# Side-chain replacements in a nanobody against YceD

The target was the large ribosomal RNA subunit accumulation protein YceD, from Gammaproteobacteria.

Target sequence: MDELPEYIYPARLAGQGRRLRGLMRLANMARLAEWIETRDGSVAVEAAFFDTDEGLHRAHGEVSGTLTVRCQRCMEPMELPVRSGLKLQFVEEASKIEPEDDYEIVRMTRGPTSLLEVIEDELILALPMAPMHPEGRCSATSTTQSSKSPLAEASEPLRGH

Starting nanobody, numbered sequentially along the chain: QVQLVESGGGLVQTGGSLRLSCAASGRDLRRLNTGWFRQAPGKEREFVSSITRVLGITFYANSVKGRFTISRDNAKNTVYLQMNSLKAEDTAVYYCAASSVYSSVVINPDDYYYWGQGTQVTVSS

The two are predicted to dock like this:
Amino acid sequence: MDELPEYIYPARLAGQGRRLRGLMRLANMARLAEWIETRDGSVAVEAAFFDTDEGLHRAHGEVSGTLTVRCQRCMEPMELPVRSGLKLQFVEEASKIEPEDDYEIVRMTRGPTSLLEVIEDELILALPMAPMHPEGRCSATSTTQSSKSPLAEASEPLRGH
Amino acid sequence: QVQLVESGGGLVQTGGSLRLSCAASGRDLRRLNTGWFRQAPGKEREFVSSITRVLGITFYANSVKGRFTISRDNAKNTVYLQMNSLKAEDTAVYYCAASSVYSSVVINPDDYYYWGQGTQVTVSS
């Protein structure tokens, strides 16, 4: 699968009815980097661009892949599969926007539009607040000690002697 | 259908503090730029502060920088404006606004599509 460009011309793609399908590298995602353990790898992106009968420029698509994050229970790396839908509307001016649907609004300038910024945002939004391994898959110690409690406070004294 | 409800306005003396709240419903504030604007009688509505979607990058009008702090509580879907060292010139109706635009320029009221009804802040000497 080919690497997708960082920048696109959405109105042109929508007018042509184009479909993009390819990879975007995590190494280029500096904002996401603060939340992931490695920047190796890529995510798969698919987006179908189209114009509505009213002349609105839109895209429907999906981002999918696997991120490596830190488990908040055991503090070791974990793989986090992600799959997010894309519903985008591309506009030149805010006054033309009527947000009746769940579309994310992307402002176009006369230059190209950053696809990378959109995808990076969706990956950041896909992160859970506190990622954790599935039950029982953490290394060691957290599940065996946390709720059983008693502890045994007592130390055991002993005695020693 | 995003709805925004402001609260926390009131009467306060010069030098005092207030904290405004903007509770949102209908969409996750992590997906919305959120801003505070204010309007004094006979004046145009002016930008006060904003916080961007996703990363929560903040912006402030020069007139409030260092005195006001915007913040977002994602769990409560609420944006706050902490206003310290209040001056008579801060007297206005304060409006919360939101939009999902990917613009890095989040100070223009024309970029905001959802607006609250406003809350009055009055600073007396």
């Amino acid at each position: 699968m080919d690497e997708l460009p960082e920048y696109i011309y959405p109105a042109r793609l929508a007018g042509q009815g184009r479909r993009l399908r390819g990879l975007m590298r995590l190494a280029n995602m500096a904002r996401l980097a603060e939340w992931i353990e490695t920047r190796d790898g890529s995510v798969a992106v698919e987006a179908a661009f189209f114009d509505t009968d009213e002349g609105l420029h839109r895209a429907h698509g999906e981002v999918s892949g696997t991120l490596t994050v830190r488990c908040q229970r055991c503090m070791e790396p974990m793989e986090l599969p992600v799959r997010s839908g894309l519903k985008l509307q591309f506009v030149e001016e805010a006054s033309k926007i009527e947000p009746e649907d769940d579309y994310e609004i992307v402002r176009m300038t006369r230059g190209p539009t950053s696809l990378l910024e959109v995808i990076e945002d969706e990956l950041i939004l896909a992160l859970p607040m506190a990622p954790m391994h599935p039950e029982g898959r953490c290394s060691a110690t957290s599940t065996t000690q946390s709720s059983k409690s008693p502890l045994a406070e007592a130390s055991e004294p002993l005695r020693g002697h | 259908q995003v709805q925004l409800v402001e609260s926390g306005g009131g009467l306060v003396q010069t030098g005092g503090s207030l904290r405004l709240s903007c509770a949102a419903s209908g969409r996750d504030l992590r997906r919305l730029n959120t801003g505070w604007f204010r309007q004094a009688p006979g004046k145009e509505r002016e930008f006060v502060s904003s916080i961007t979607r996703v990363l929560g990058i903040t912006f402030y009008a020069n007139s409030v920088k260092g005195r006001f702090t915007i913040s977002r509580d994602n769990a409560k879907n609420t944006v706050y404006l902490q206003m310290n060292s209040l001056k008579a010139e801060d007297t206005a109706v304060y409006y919360c606004a939101a939009s999902s635009v990917y613009s890095s320029v989040v100070i223009n009221p024309d970029d905001y599509y959802y607006w609250g009804q406003g809350t009055q802040v009055t600073v007396s000497s």

All structures and effects on binding described here were computed predictions, not laboratory measurements.

## L55E

With L55E, the binder was predicted to outperform the starting design. Leu55, in CDR2, had rested against Arg31 on a target helix, and the glutamate formed a salt bridge with that same arginine. A carboxylate presumably suited the positive charge better than a hydrocarbon did. This became the working design.

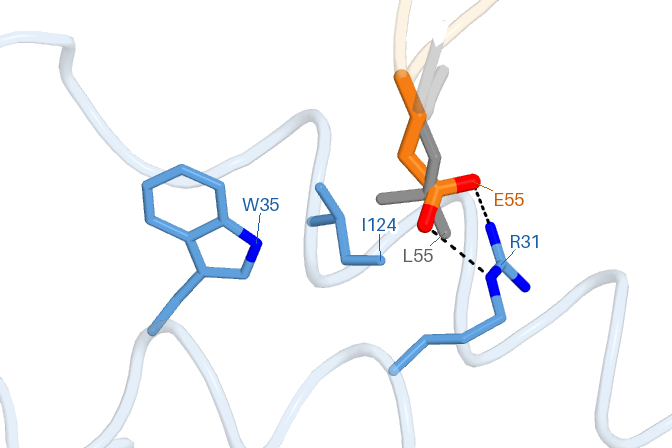
L55E with target Arg31, Trp35 and Ile124, showing the old side chain in gray, the new one in orange and target residues in blue. Dashes in these pictures mark polar contacts in a single prediction; only those that persist from model to model count as bonds in the text.

## E55P

The expectation from modelling was that E55P weakened binding severely. Proline made no lasting contact in place of the bridge to target Arg31, and binder Arg53 lost its bridge to target Asp121. New contacts from binder Tyr102 to target Glu104 and Glu122 did not compensate. Besides removing the charge, proline may have strained CDR2. Glu55 stayed.

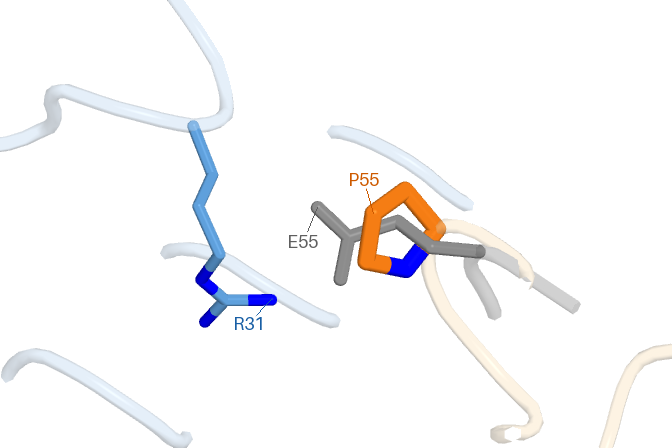
E55P beside target Arg31.

## Y114N

For Y114N, the computed verdict was inconsequential. The CDR3 tyrosine had lain against Pro99 in a target loop, whereas asparagine found no stable partner. The binder shifted: its Tyr113 exchanged target Ile97 and Ile105 for Glu98, and its Ser100 left target Glu104. Packing along this edge appeared adaptable. The working design kept Tyr114.

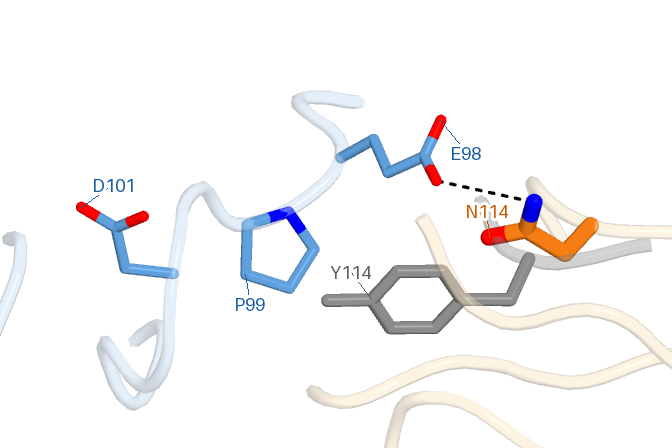
Y114N with target Glu98, Pro99 and Asp101.

## R53K

The R53K design underperformed the working design in the prediction and was dropped. Arg53, in CDR2, had bridged target Glu104 on a strand and Asp121 on a helix, while lysine held only Glu104. Charge alone seemed insufficient, probably because the broad guanidinium group can span neighbouring carboxylates more readily than an amine.

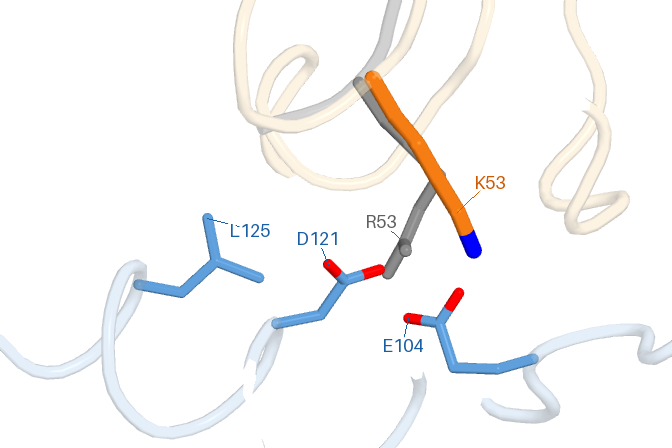
R53K with target Glu104, Asp121 and Leu125.

## R53W

R53W was expected to weaken binding greatly. Where arginine had paired with target Glu104 and Asp121, tryptophan offered a bulky, neutral ring, plausibly a poor match for an acidic site. The binder could no longer be placed reliably, so there were no new contacts to interpret. Arg53 was retained.

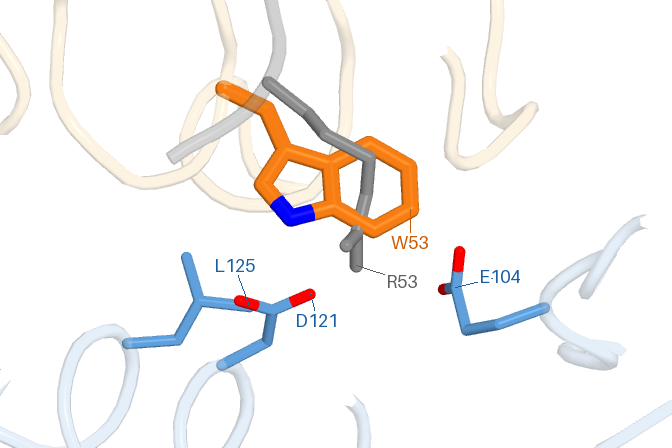
R53W and target Glu104, Asp121 and Leu125.

## Y102R

The predicted effect of Y102R was negligible. Tyr102, in CDR3, had hydrogen-bonded to target Glu104 and packed against Val106, Val118 and Asp121. Arginine gave all that up but preserved the main-chain hydrogen bond with target Ile105. This suggested that backbone pairing with the target strand mattered more than the ring. The replacement was not adopted.

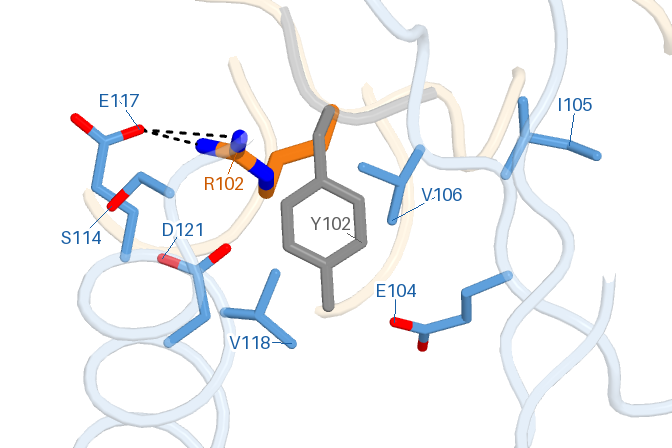
Y102R among target Glu104, Ile105, Val106, Val118 and Asp121.

## Y102F

With Y102F, the modelled binder performed like the working design, which stayed unchanged. Phenylalanine kept the backbone bond to target Ile105 and the packing against Val106, Val118 and Asp121, and it leaned on Glu104 instead of hydrogen-bonding to it. The tyrosine hydroxyl therefore looked dispensable.

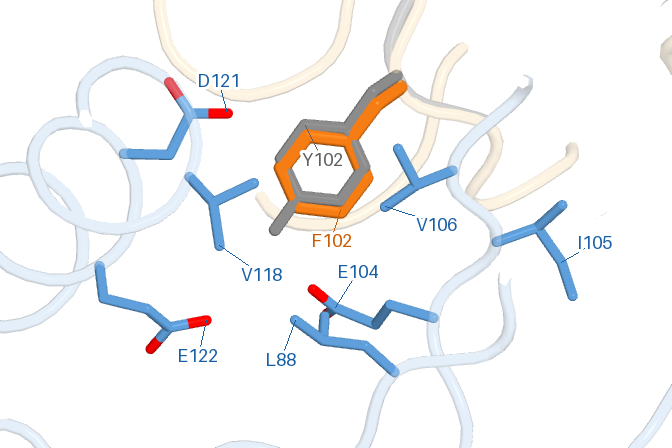
Y102F among target Glu104, Ile105, Val106, Val118 and Asp121.

## R31N

R31N was predicted to weaken binding sharply and was discarded. The binder's own Arg31, in CDR1, had formed salt bridges with target Glu104 and Glu122 while lying against Leu125. With asparagine, no trustworthy arrangement of the complex emerged. A short, neutral amide probably lacked both the reach and the charge for that site.

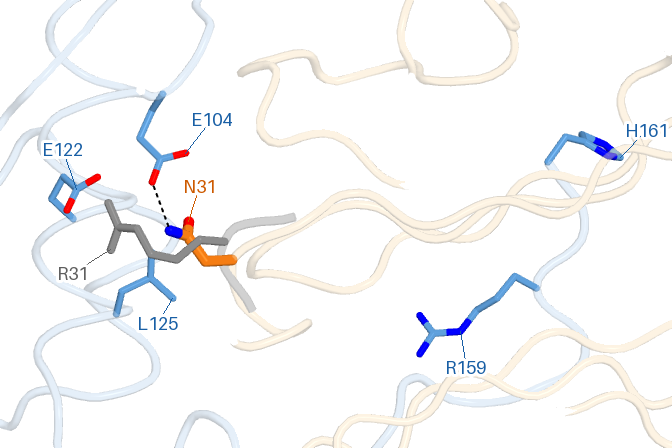
Binder R31N with target Glu104, Glu122 and Leu125.

## R30F

The computed verdict on R30F was strongly detrimental. Arg30, also in CDR1, had packed against target Leu125, a partner that might seem to invite phenylalanine. Yet the binder's placement became uncertain, and the old contact did not explain why. The working design kept Arg30.

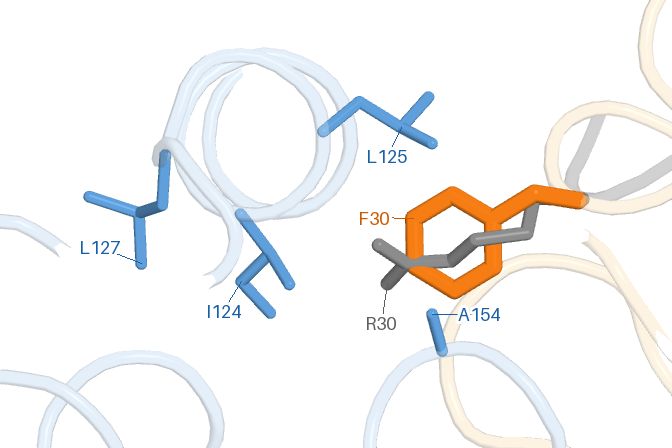
R30F near target Ile124, Leu125 and Leu127.

## Y113L

The Y113L design was predicted to do about as well as the working design. The CDR3 ring had covered target Ile97, Pro99 and Ile105, whereas leucine only grazed Lys96, Ile97 and Pro99. The binder moved, losing the contact of its Ser100 with target Glu104 and the bridge from its Asp111 to target Arg107. Why these losses cost so little was unclear. Tyr113 stayed.

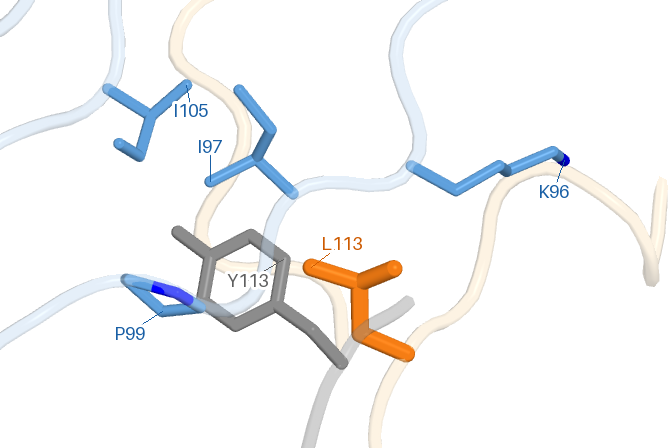
Y113L with target Lys96, Ile97, Pro99 and Ile105.

## R30K

Modelling suggested that R30K left binding essentially unchanged. Lysine lay against target Leu125 as arginine had, while binder Tyr102 picked up contacts with target Leu88, Glu104 and Glu122. Set beside the phenylalanine result, this pointed to a preference for a long, flexible, positive side chain at position 30. The replacement was not carried forward.

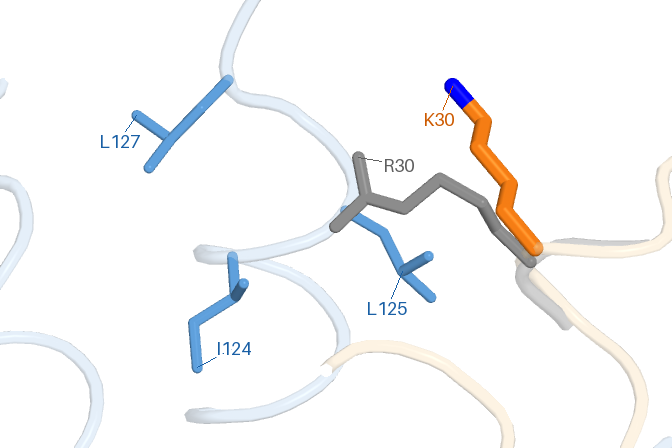
R30K near target Ile124, Leu125 and Leu127.

## Y102V

Y102V came out as beneficial in the prediction. Valine preserved the backbone bond with target Ile105 and the packing against Val106, and it touched Glu117 in place of Glu104, Val118 and Asp121. Beta-branched residues favor an extended backbone, so valine may have steadied the strand pairing in a way that tyrosine, phenylalanine and arginine did not. It joined L55E in the working design.

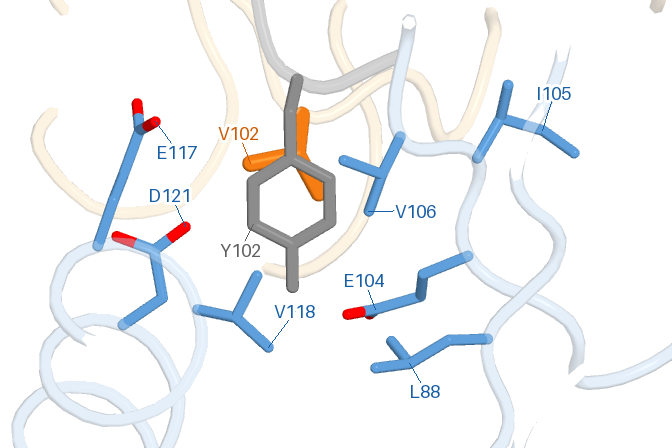
Y102V with target Glu104, Ile105, Val106 and Glu117.

## S100T

With S100T, the binder's predicted performance matched that of the working design. Ser100, in CDR3, had hydrogen-bonded to the backbone of target Tyr103, and threonine traded that for packing against Glu104. Both made a main-chain bond with target Ile105, which again seemed to be the important feature. Serine was kept.

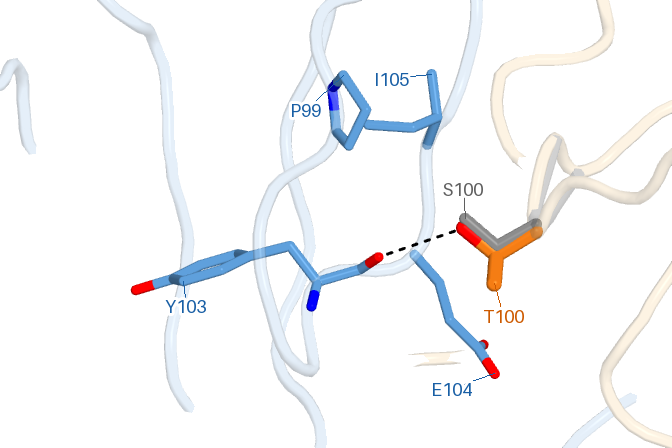
S100T with target Tyr103, Glu104 and Ile105.

## V101L

V101L was expected to strengthen binding. Val101, in CDR3, had contacted target Ile105, and the longer leucine reached Arg107 as well. Elsewhere, binder Asp110 gained a backbone hydrogen bond to target Arg107, while binder Tyr113 lost touch with target Ile97. Fuller coverage of the strand was the likely benefit. The working design now carried L55E/V101L/Y102V.

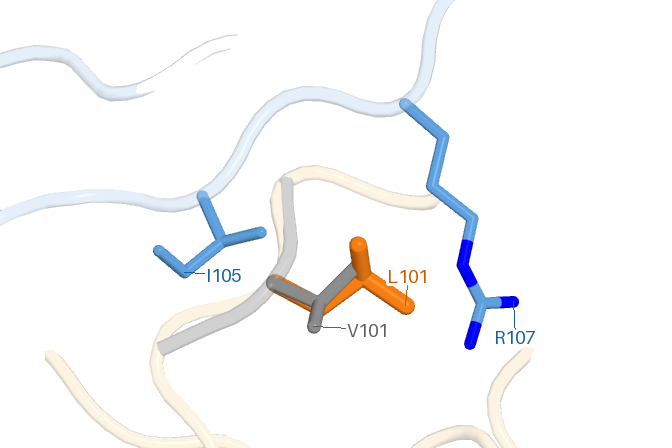
V101L beside target Ile105 and Arg107.

## E55W

For E55W, the modelled verdict was highly detrimental. Tryptophan packed against target Arg31, Glu120 and Ile124 and hydrogen-bonded to Asp121, and binder Val102 gained packing with target Ile105. However, the salt bridge to target Arg31 disappeared, as did the hydrogen bond from binder Arg30 to the backbone of target Leu125. Extra surface apparently could not substitute for the charge pair. Glu55 remained.

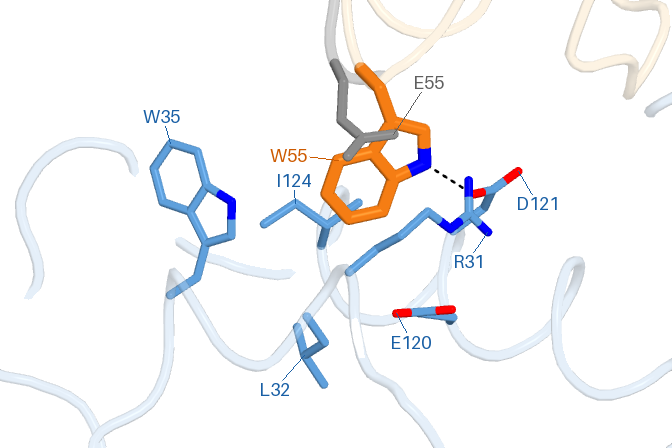
E55W among target Arg31, Glu120, Asp121 and Ile124.

## R31Y

The R31Y design was predicted to fall far short of the working design and was set aside. Tyrosine maintained the packing against target Leu125, but the bridges to Glu104 and Glu122 were gone and the binder changed position. Together with the asparagine result, this implied that binder Arg31 contributed mainly through its charge.

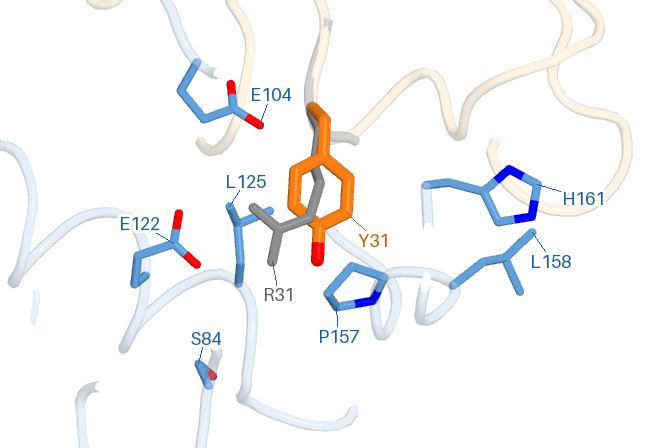
Binder R31Y with target Glu104, Glu122 and Leu125.

## R53L

The prediction for R53L was much weaker binding. Leucine could not reproduce the salt bridges to target Glu104 and Asp121, and the model gave no dependable placement for the binder. Both neutral replacements here had been very costly and lysine less so, consistent with a need for positive charge first and arginine's shape second. Arg53 stayed.

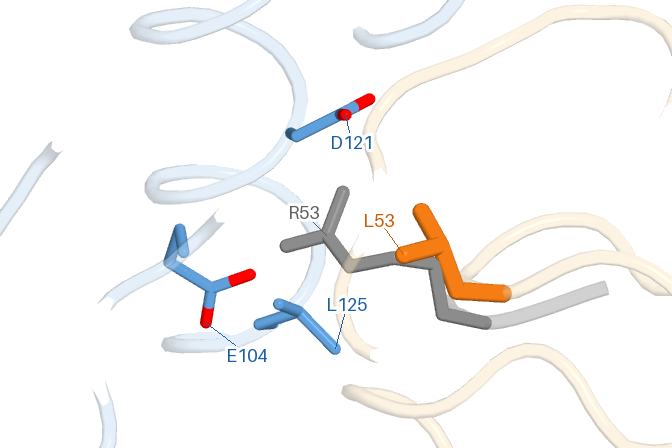
R53L with target Glu104, Asp121 and Leu125.

## S103N

S103N was computed to be inconsequential. Ser103, in CDR3, had only brushed target Glu117, whereas asparagine lay against Arg107 and hydrogen-bonded to its backbone. The binder shifted, and its Asp110 lost the salt bridge to target Lys96 and the backbone bond to Arg107. Gains and losses may have cancelled. The replacement was not kept.

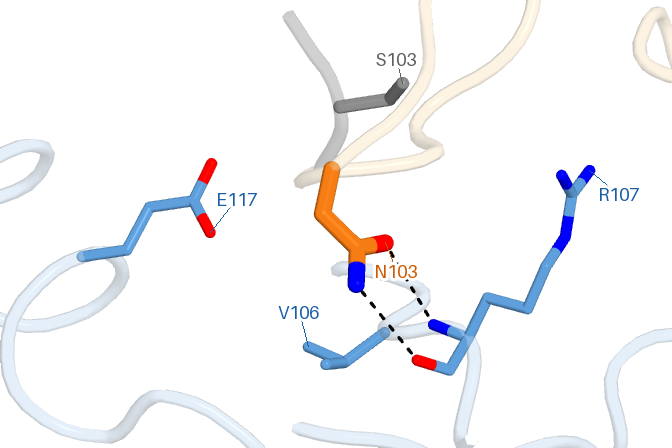
S103N with target Val106, Arg107 and Glu117.

## L55E/V101L/Y102V

The best design overall carried L55E/V101L/Y102V. It was predicted to be far better than the starting nanobody, and its interface was modelled with confidence.

Final sequence: QVQLVESGGGLVQTGGSLRLSCAASGRDLRRLNTGWFRQAPGKEREFVSSITRVEGITFYANSVKGRFTISRDNAKNTVYLQMNSLKAEDTAVYYCAASSLVSSVVINPDDYYYWGQGTQVTVSS

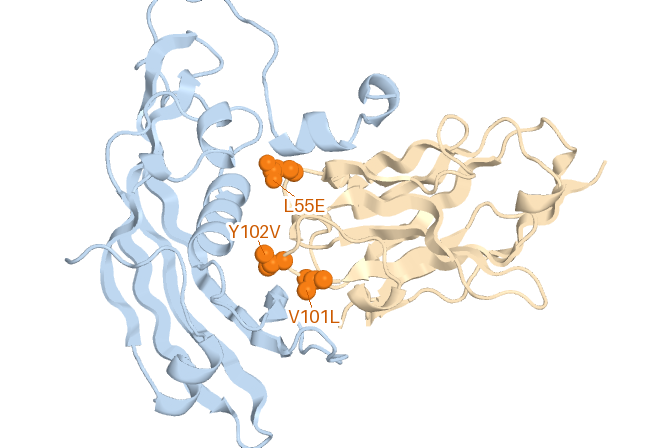
The whole final complex, with the target in pale blue, the binder in pale orange and the L55E/V101L/Y102V side chains as orange spheres.

## What YceD wanted from a binder

Above all, the predictions favored matched charges. Arginines at binder positions 31 and 53 served the acidic patch formed by target Glu104, Asp121 and Glu122, and glutamate at binder position 55 answered target Arg31. Binder position 30, next to target Leu125, accepted arginine or lysine. Binder Arg27 and Val54 also contacted this region but were never replaced, so their importance remained untested.

They also favored a CDR3 paired with the target strand, through main-chain bonds from binder positions 100 and 102 to target Ile105. Of the side chains tried, leucine did best at 101 and valine at 102, while serine and threonine served about equally at 100. Binder positions 103, 113 and 114 each tolerated the replacement tried there without improving.

The predictions argued against neutral side chains at binder positions 31 and 53, even lysine at 53, phenylalanine at 30, and proline or tryptophan at 55. More contact was an unreliable guide: tryptophan at 55 touched more of the target and fared far worse, whereas valine at 102 touched less and fared better.